The target was cingulin from Enterococcus, possibly a single domain of it: MDKNNYDQERARYNRLILENENKSDSLKQEQRKVEEHLYQLKEDLQRGYRTLTMLNEEEKSTENQKIHQNQQQEDEQEYFFRRQIQGLEEAFTESYSSAKKVLEKETEELYRKRGDIPWD

The starting design was a minibinder of 94 residues: SEEEREKLRKILSEKFGRIQERLEAINKVIRRFRRKKKKSPDKDDDEDEEDDDEEKEALKPFERLYRQFLDLARALLVTFFNAMEKRLKKLKKN

Backbone model:
């Protein structure tokens, strides 16, 4: 009776450990996907504001002061969006790091509890 | 100028397409948090639901961040749309 219960309990911890490893792999895969999407958004941001800059330069002929003000306003907008994207990147990185640390601690605890189970 | 208006229309169409693709990709992820509950109308005795709940639970802290990402991408799209619309109106007057 006791030996069978100990074997069943070890099997339960083995399943829980495997589940945590699978969760960790899923987090890593999602982190890479999010990082790629954020990188592409940064590229879209840069490309969009470069296009607006080129359009401002084509309109130089008669309203030089307004074009300069437009360009400065658009530079400030680009900086604002870049800062927001940067903040979001940092938040995702911090959240993934925290979640991975939690899973690592849980896995260590599961190994320790499994190791505490008597063989007899 | 008609050529300038066509150039701006093309830029606007291109920017909508690329940013919209990212919106669609992020919406797909957000829908995963909800779609797992409707796996079967018969409720397949919930054995598959256990795996779905564990995946959903691992990603649950990130749902707010994904929504913030979606909101930021939408704000960027609207900003570019408004900038291009303003220029199109200026070209119409001339």
């Amino acid at each position: 009776m006791d030996k069978n219960n100990y074997d069943q309990e070890r099997a339960r911890y083995n399943r829980l450990i495997l589940e945590n490893e699978n969760k960790s792999d899923s987090l890593k895969q999602e982190q890479r996907k999010v990082e790629e999407h954020l990188y592409q958004l940064k590229e879209d941001l840069q490309r969009g504001y470069r296009t607006l800059t080129m359009l401002n330069e084509e309109e130089k002929s008669t309203e030089n002061q307004k074009i300069h003000q437009n360009q400065q306003q658009e530079d400030e907008q680009e900086y604002f969006f870049r800062r927001q994207i940067q903040g979001l990147e940092e938040a995702f990185t911090e959240s993934y790091s925290s979640a991975k640390k939690v899973l690592e601690k849980e896995t260590e605890e599961l190994y320790r509890k499994r190791g505490d189970i008597p063989w007899d | 100028s008609e050529e300038e208006r066509e150039k701006l229309r093309k830029i606007l169409s291109e920017k909508f397409g690329r940013i919209q693709e990212r919106l669609e990709a992020i919406n797909k992820v957000i829908r995963r948090f909800r779609r797992k509950k409707k796996k079967s109308p018969d409720k397949d005795d919930d054995e598959d639901e256990e795996d779905d709940d564990e995946e959903k639970e691992a990603l649950k802290p990130f749902e707010r961040l994904y929504r913030q990402f979606l909101d930021l991408a939408r704000a960027l799209l609207v900003t570019f749309f408004n900038a291009m619309e303003k220029r199109l109106k200026k070209l119409k007057k001339n």

In the starting complex, two binder helices lay along a helical surface of the target. The first faced polar target residues, including Glu30, Gln40, Asp44, Arg47 and Glu58. The second covered a largely nonpolar strip that included the target's Leu41, Leu52, Phe81 and Phe92. All structures and binding outcomes described here were predicted computationally, and none was measured. Each design was made from, and compared with, the best so far, called the working design.

## Design 1: positions 32 and 65

With leucine in place of Arg32 and glycine in place of Leu65, the binder scored far below the starting design. Arg32 had formed a salt bridge with the target's Glu30, and Leu65 had rested against its Ala91 and Phe92. No reliable complex emerged, so the damage could not be assigned to either mutation.

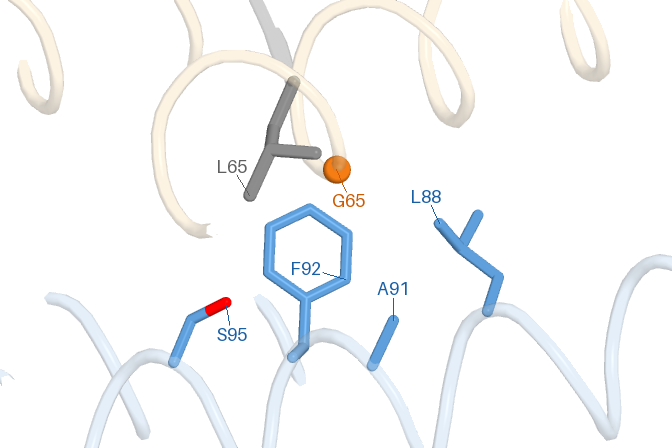
Glycine (orange) in place of Leu65 (gray), with target residues Leu88, Ala91, Phe92 and Ser95 in blue. The close-ups each come from a single predicted structure, whose polar contacts are dashed; some don't hold up in repeat predictions, and the text doesn't count them.

## Design 2: positions 79 and 83

Leucine in place of Thr79, with methionine in place of Ala83, underperformed badly in silico. The original residues had met the target's Phe81 and Leu52, respectively. Larger side chains may have crowded the interface, though the binder's placement was too uncertain to confirm this.

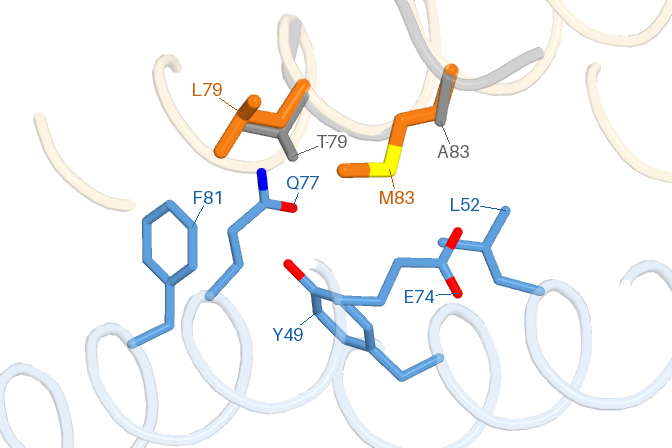
Leucine in place of Thr79 and methionine in place of Ala83, near target Leu52, Gln77 and Phe81.

## Design 3: position 69

Threonine in place of Phe69 came out behind in the prediction. The aromatic ring had contacted the target's His37, Leu38, Leu41 and Leu88, whereas threonine only grazed Leu88 and Phe92, and the binder shifted. A small polar residue probably left this hydrophobic space underfilled.

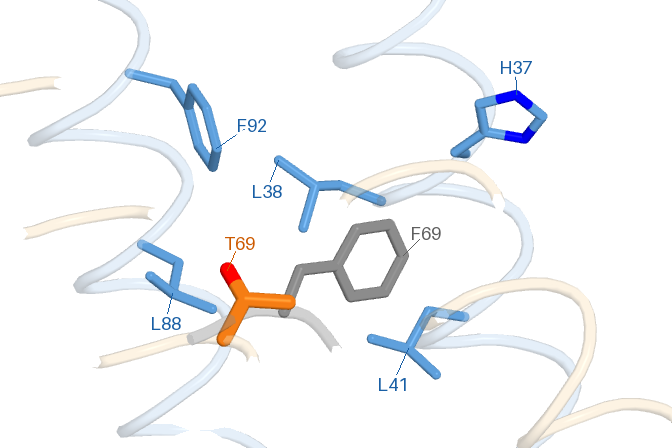
Threonine in place of Phe69, among target His37, Leu38, Leu41, Leu88 and Phe92.

## Design 4: positions 62 and 76

A design with valine in place of Phe62 and arginine in place of Leu76 was inferior by the score. Phe62 had spanned the target's Leu27, Phe92, Ser95, Tyr96 and Ala99; in the displaced binder, valine reached only Ala91 and Phe92. Arg76 kept the contact with target Phe81 but lost Leu41 and Leu45. Either the reduced bulk or the charge in nonpolar surroundings could have been responsible.

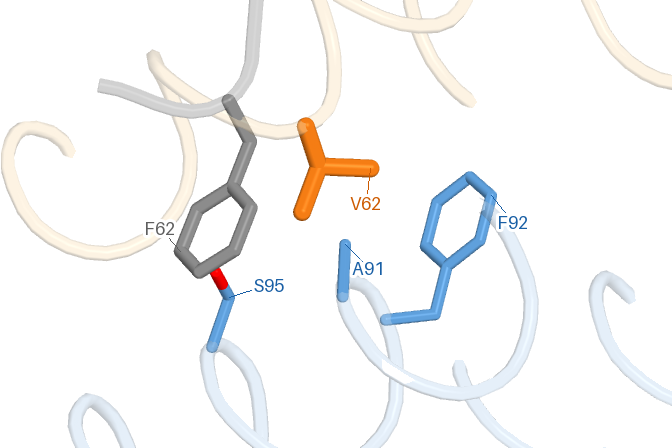
Valine in place of Phe62, with the old binder laid onto the new pose, near target Ala91, Phe92 and Ser95.

## Design 5: positions 87 and 90

Lysine in place of Arg87 and glycine in place of Lys90 scored about level with the working design. Lysine preserved arginine's hydrogen bond to the target's Asn56 and salt bridge to Glu74. Glycine gave up a salt bridge to target Glu59, apparently at little cost. Neither mutation was retained.

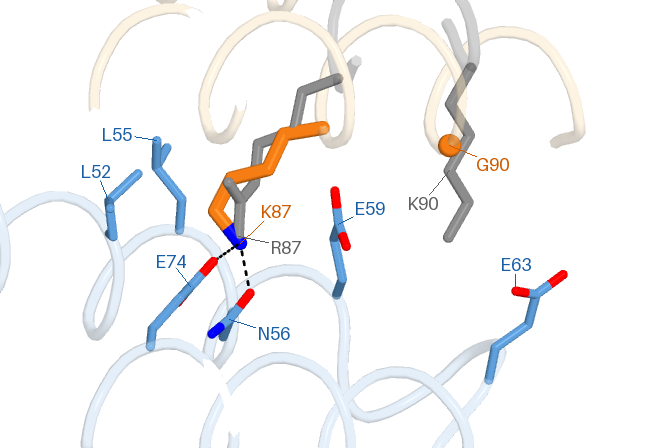
Lysine in place of Arg87 and glycine in place of Lys90, near target Asn56, Glu59 and Glu74.

## Design 6: positions 18 and 59

Glutamate in place of Arg18, with valine in place of Leu59, left the prediction essentially unchanged. Arg18 had lain against the target's Asp44 and the like-charged Arg47, and Leu59 against Glu30. Neither replacement held a stable contact, suggesting that these positions contributed little overall. The starting design remained the working design.

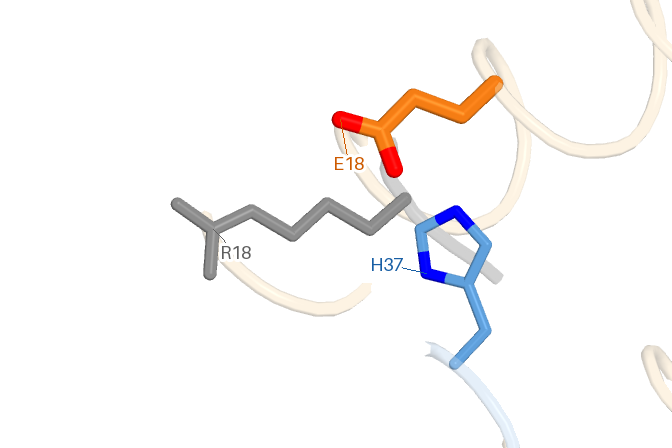
Glutamate in place of Arg18, with the old binder laid onto the new pose, near target His37.

## Design 7: position 4

Arginine in place of Glu4 outperformed the working design in silico. The glutamate had made no lasting contact, but arginine formed salt bridges with the target's Glu58 and Glu59. Reversing the charge beside this acidic pair probably explained the gain, and the mutation was carried forward.

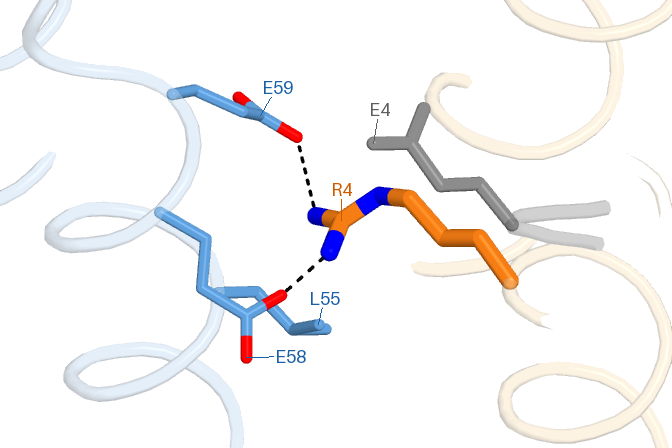
Arginine in place of Glu4, beside target Leu55, Glu58 and Glu59.

## Design 8: positions 22 and 87

With alanine in place of Arg22 and leucine in place of Arg87, the design was expected to be a much weaker binder. Arg22 had bonded to the target's Gln40 and Asp44, and Arg87 to Asn56, Glu59 and Glu74. Neither replacement could supply such polar interactions, and no dependable binding arrangement was found.

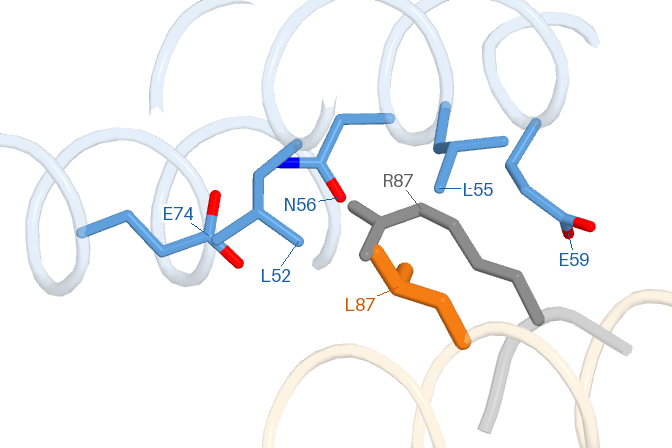
Leucine in place of Arg87, near target Asn56, Glu59 and Glu74.

## Design 9: position 22

Tyrosine in place of Arg22 scored far below the working design. It hydrogen-bonded to the target's Asp44 and to the backbone of Gln40 and Leu41, but the salt bridge with Asp44 was gone. Because this mutation stood alone, it isolated the importance of Arg22 and suggested that neutral hydrogen bonds could not replace its charge.

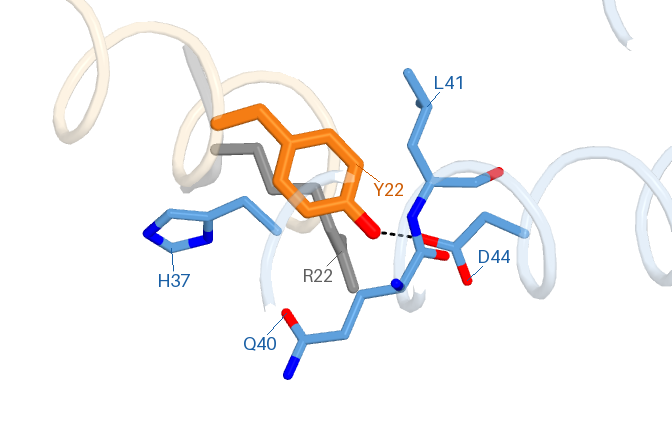
Tyrosine in place of Arg22, beside target His37, Gln40, Leu41 and Asp44.

## Design 10: positions 72 and 87

Histidine in place of Leu72 and serine in place of Arg87 came out far behind in the prediction. Histidine retained the target's Gln84 but lost the hydrophobic Phe81 and Ile85. Serine touched target Leu55 without any of arginine's polar bonds. The binder shifted, and both losses may have contributed.

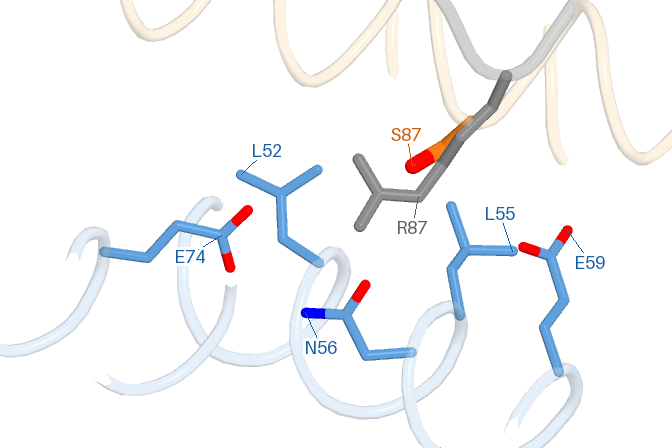
Serine in place of Arg87, near target Leu55, Asn56, Glu59 and Glu74.

## Design 11: positions 4 and 25

Leucine in place of Arg4, with glycine in place of Ala25, underperformed in silico. Leucine lost the salt bridges to the target's Glu58 and Glu59, and the binder's nearby Lys7, Leu8 and Ile11 also lost contacts. Ala25 had only brushed target His37, so the missing charge seemed the likelier cause, although glycine could also have destabilized the helix.

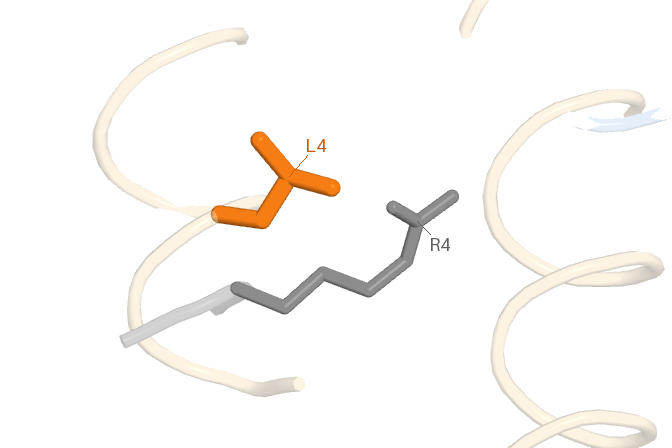
Leucine in place of Arg4, with the old binder laid onto the new pose and no target residue close enough to draw.

## Design 12: positions 19 and 65

Arginine in place of Ile19 and glycine in place of Leu65 proved greatly inferior by the score. Ile19 had lain against the target's Asp44, a plausible partner for arginine, yet no credible complex formed. Glycine's loss of packing against target Ala91 and Phe92 may have mattered, but it again had an accompanying mutation.

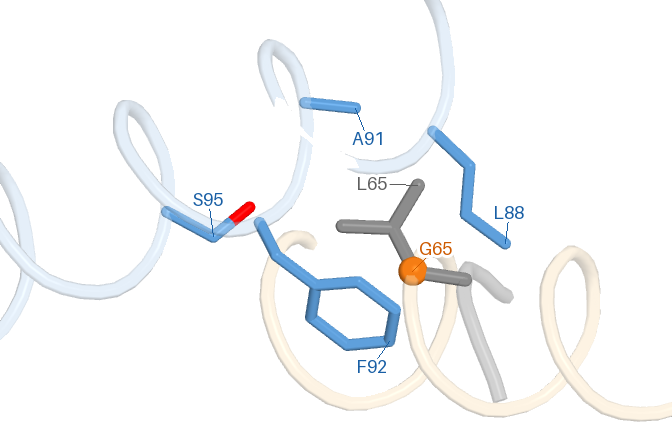
Glycine in place of Leu65, near target Leu88, Ala91, Phe92 and Ser95.

## Design 13: positions 22 and 62

The binder with phenylalanine in place of Arg22 and tyrosine in place of Phe62 scored far below the working design. Its position on the target was unresolved. Losing the charge facing target Asp44 could have sufficed, so the effect of an added hydroxyl near target Phe92 and Tyr96 remained unknown.

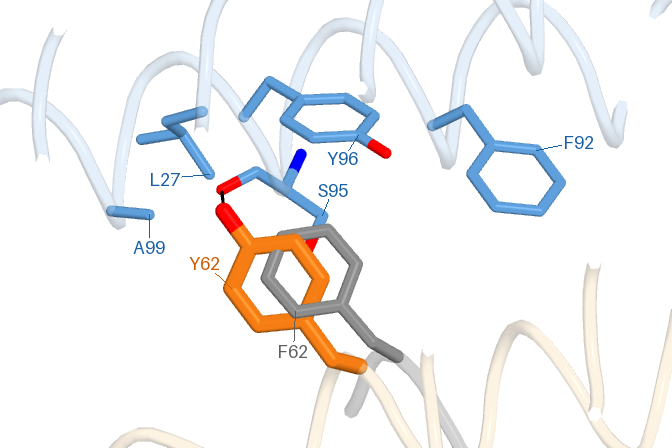
Tyrosine in place of Phe62, near target Phe92, Ser95, Tyr96 and Ala99.

## Design 14: positions 65 and 76

Valine in place of Leu65 and glutamine in place of Leu76 were together expected to give a much weaker binder. Valine shortened the side chain facing the target's Ala91 and Phe92, while glutamine brought a polar group toward Leu41, Leu45 and Phe81. Poorer hydrophobic packing was a plausible cause, though no trustworthy structure showed it.

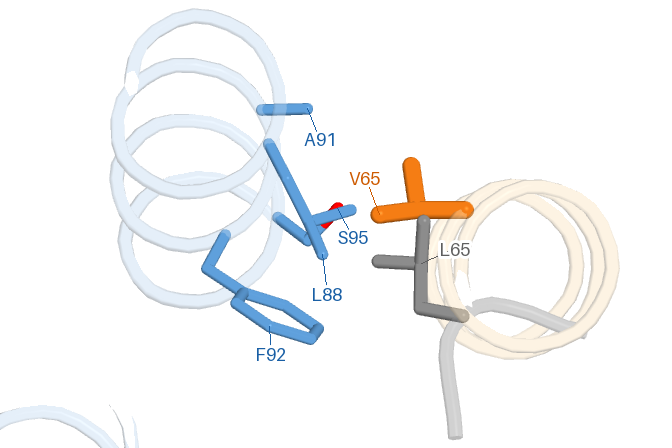
Valine in place of Leu65, near target Leu88, Ala91, Phe92 and Ser95.

## Design 15: positions 22 and 65

With alanine in place of Arg22 and isoleucine in place of Leu65, the design underperformed by a wide margin in silico. Isoleucine still met the target's Ala91 and Phe92, whereas alanine touched His37 and lost Gln40 and Asp44. This again pointed toward Arg22, without clearing isoleucine.

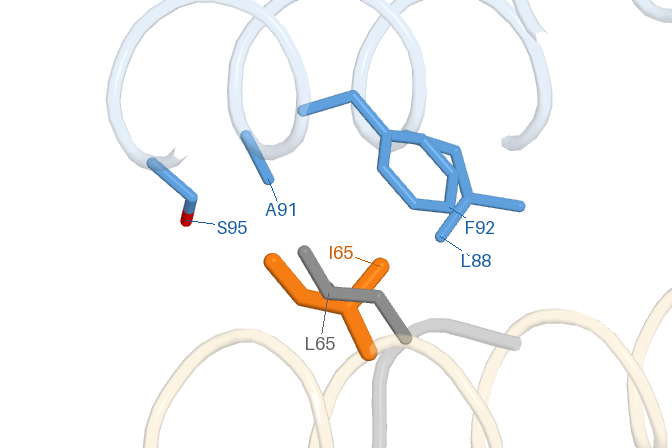
Isoleucine in place of Leu65, beside target Ala91 and Phe92.

## Design 16: positions 40 and 51

Glutamate in place of Ser40, in the binder's loop, and isoleucine in place of Asp51, in its second helix, came out ahead in the prediction. Neither position engaged the target consistently before or after, so their contacts did not explain the gain. The binder did shift, bringing its Leu12 against the target's Thr51 and Leu52, and its Lys15 against Gly48. Both mutations entered the working design.

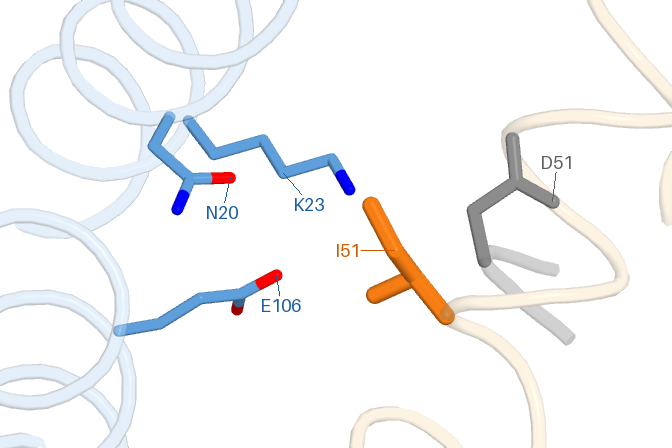
Isoleucine in place of Asp51, with target Asn20, Lys23 and Glu106.

## Design 17: positions 30 and 87

Leucine in place of Ile30, with lysine in place of Arg87, was superior by the score. Leucine kept the contact with the target's Phe92 and added Val34. Lysine maintained the bonds to target Asn56 and Glu74 while exchanging a contact with Asn70 for one with Leu52. Lysine had brought no evident gain in design 5, which tentatively favored leucine's packing as the explanation. Both were carried forward.

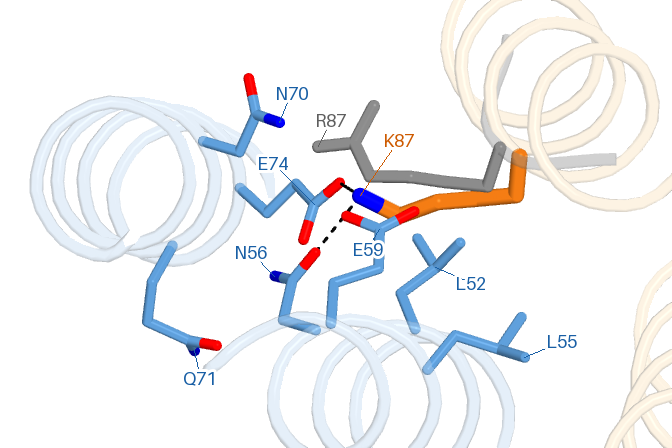
Lysine in place of Arg87, near target Leu52, Leu55, Asn56 and Glu74.

## Design 18: positions 11 and 58

Glutamate in place of Ile11 and threonine in place of Ala58 scored far below the working design. Glutamate lost a marginal contact with the target's Thr51. Ala58 had fitted against target Ala99 and Val102, but threonine only skimmed Lys23 and Leu27, and the binder's Arg22 lost its hydrogen bond to target His37. Threonine may have been too bulky, although its effect was not isolated.

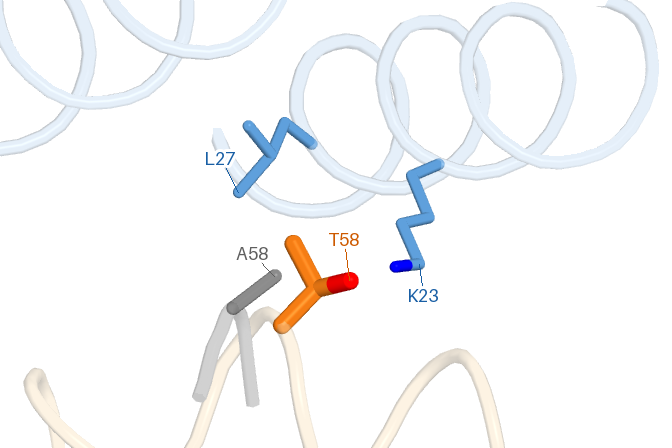
Threonine in place of Ala58, with the old binder laid onto the new pose, near target Lys23 and Leu27.

## The resulting binder and its target

Design 17 was the best overall, scoring far above the start with a confidently predicted interface. It carried Arg4, Leu30, Glu40, Ile51 and Lys87: SEERREKLRKILSEKFGRIQERLEAINKVLRRFRRKKKKEPDKDDDEDEEIDDEEKEALKPFERLYRQFLDLARALLVTFFNAMEKKLKKLKKN

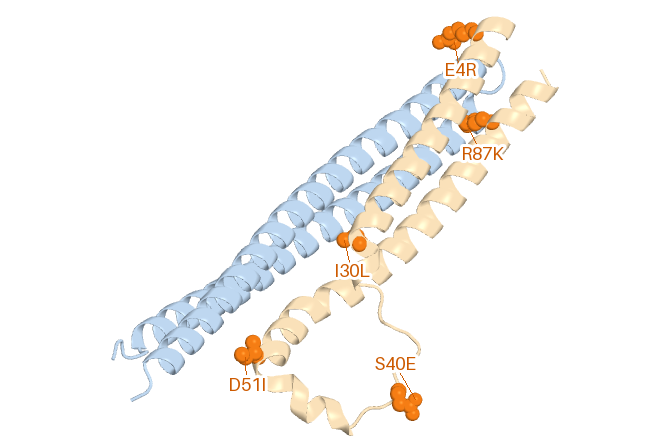
The final complex, with the target in pale blue, the binder in pale orange and side chains that differ from the start as orange spheres.

The predictions favored positive binder residues opposite the target's acidic groups: Arg22 at Asp44, Arg4 at Glu58, and lysine or arginine at position 87 beside Asn56 and Glu74. They also favored hydrophobic binder residues along the target's nonpolar strip, with Phe69 near Leu88, Leu30, Phe62 and Leu65 around Phe92, and Leu72 and Leu76 at Phe81. Support was clearest for Arg4, Arg22 and Phe69, each examined through a single mutation.

Paired mutations argued more tentatively against shrinking the binder's hydrophobic side chains or making them polar, removing the charge at position 87, or enlarging Ala58, Thr79 and Ala83. Binder positions 18, 59 and 90 appeared more tolerant of change.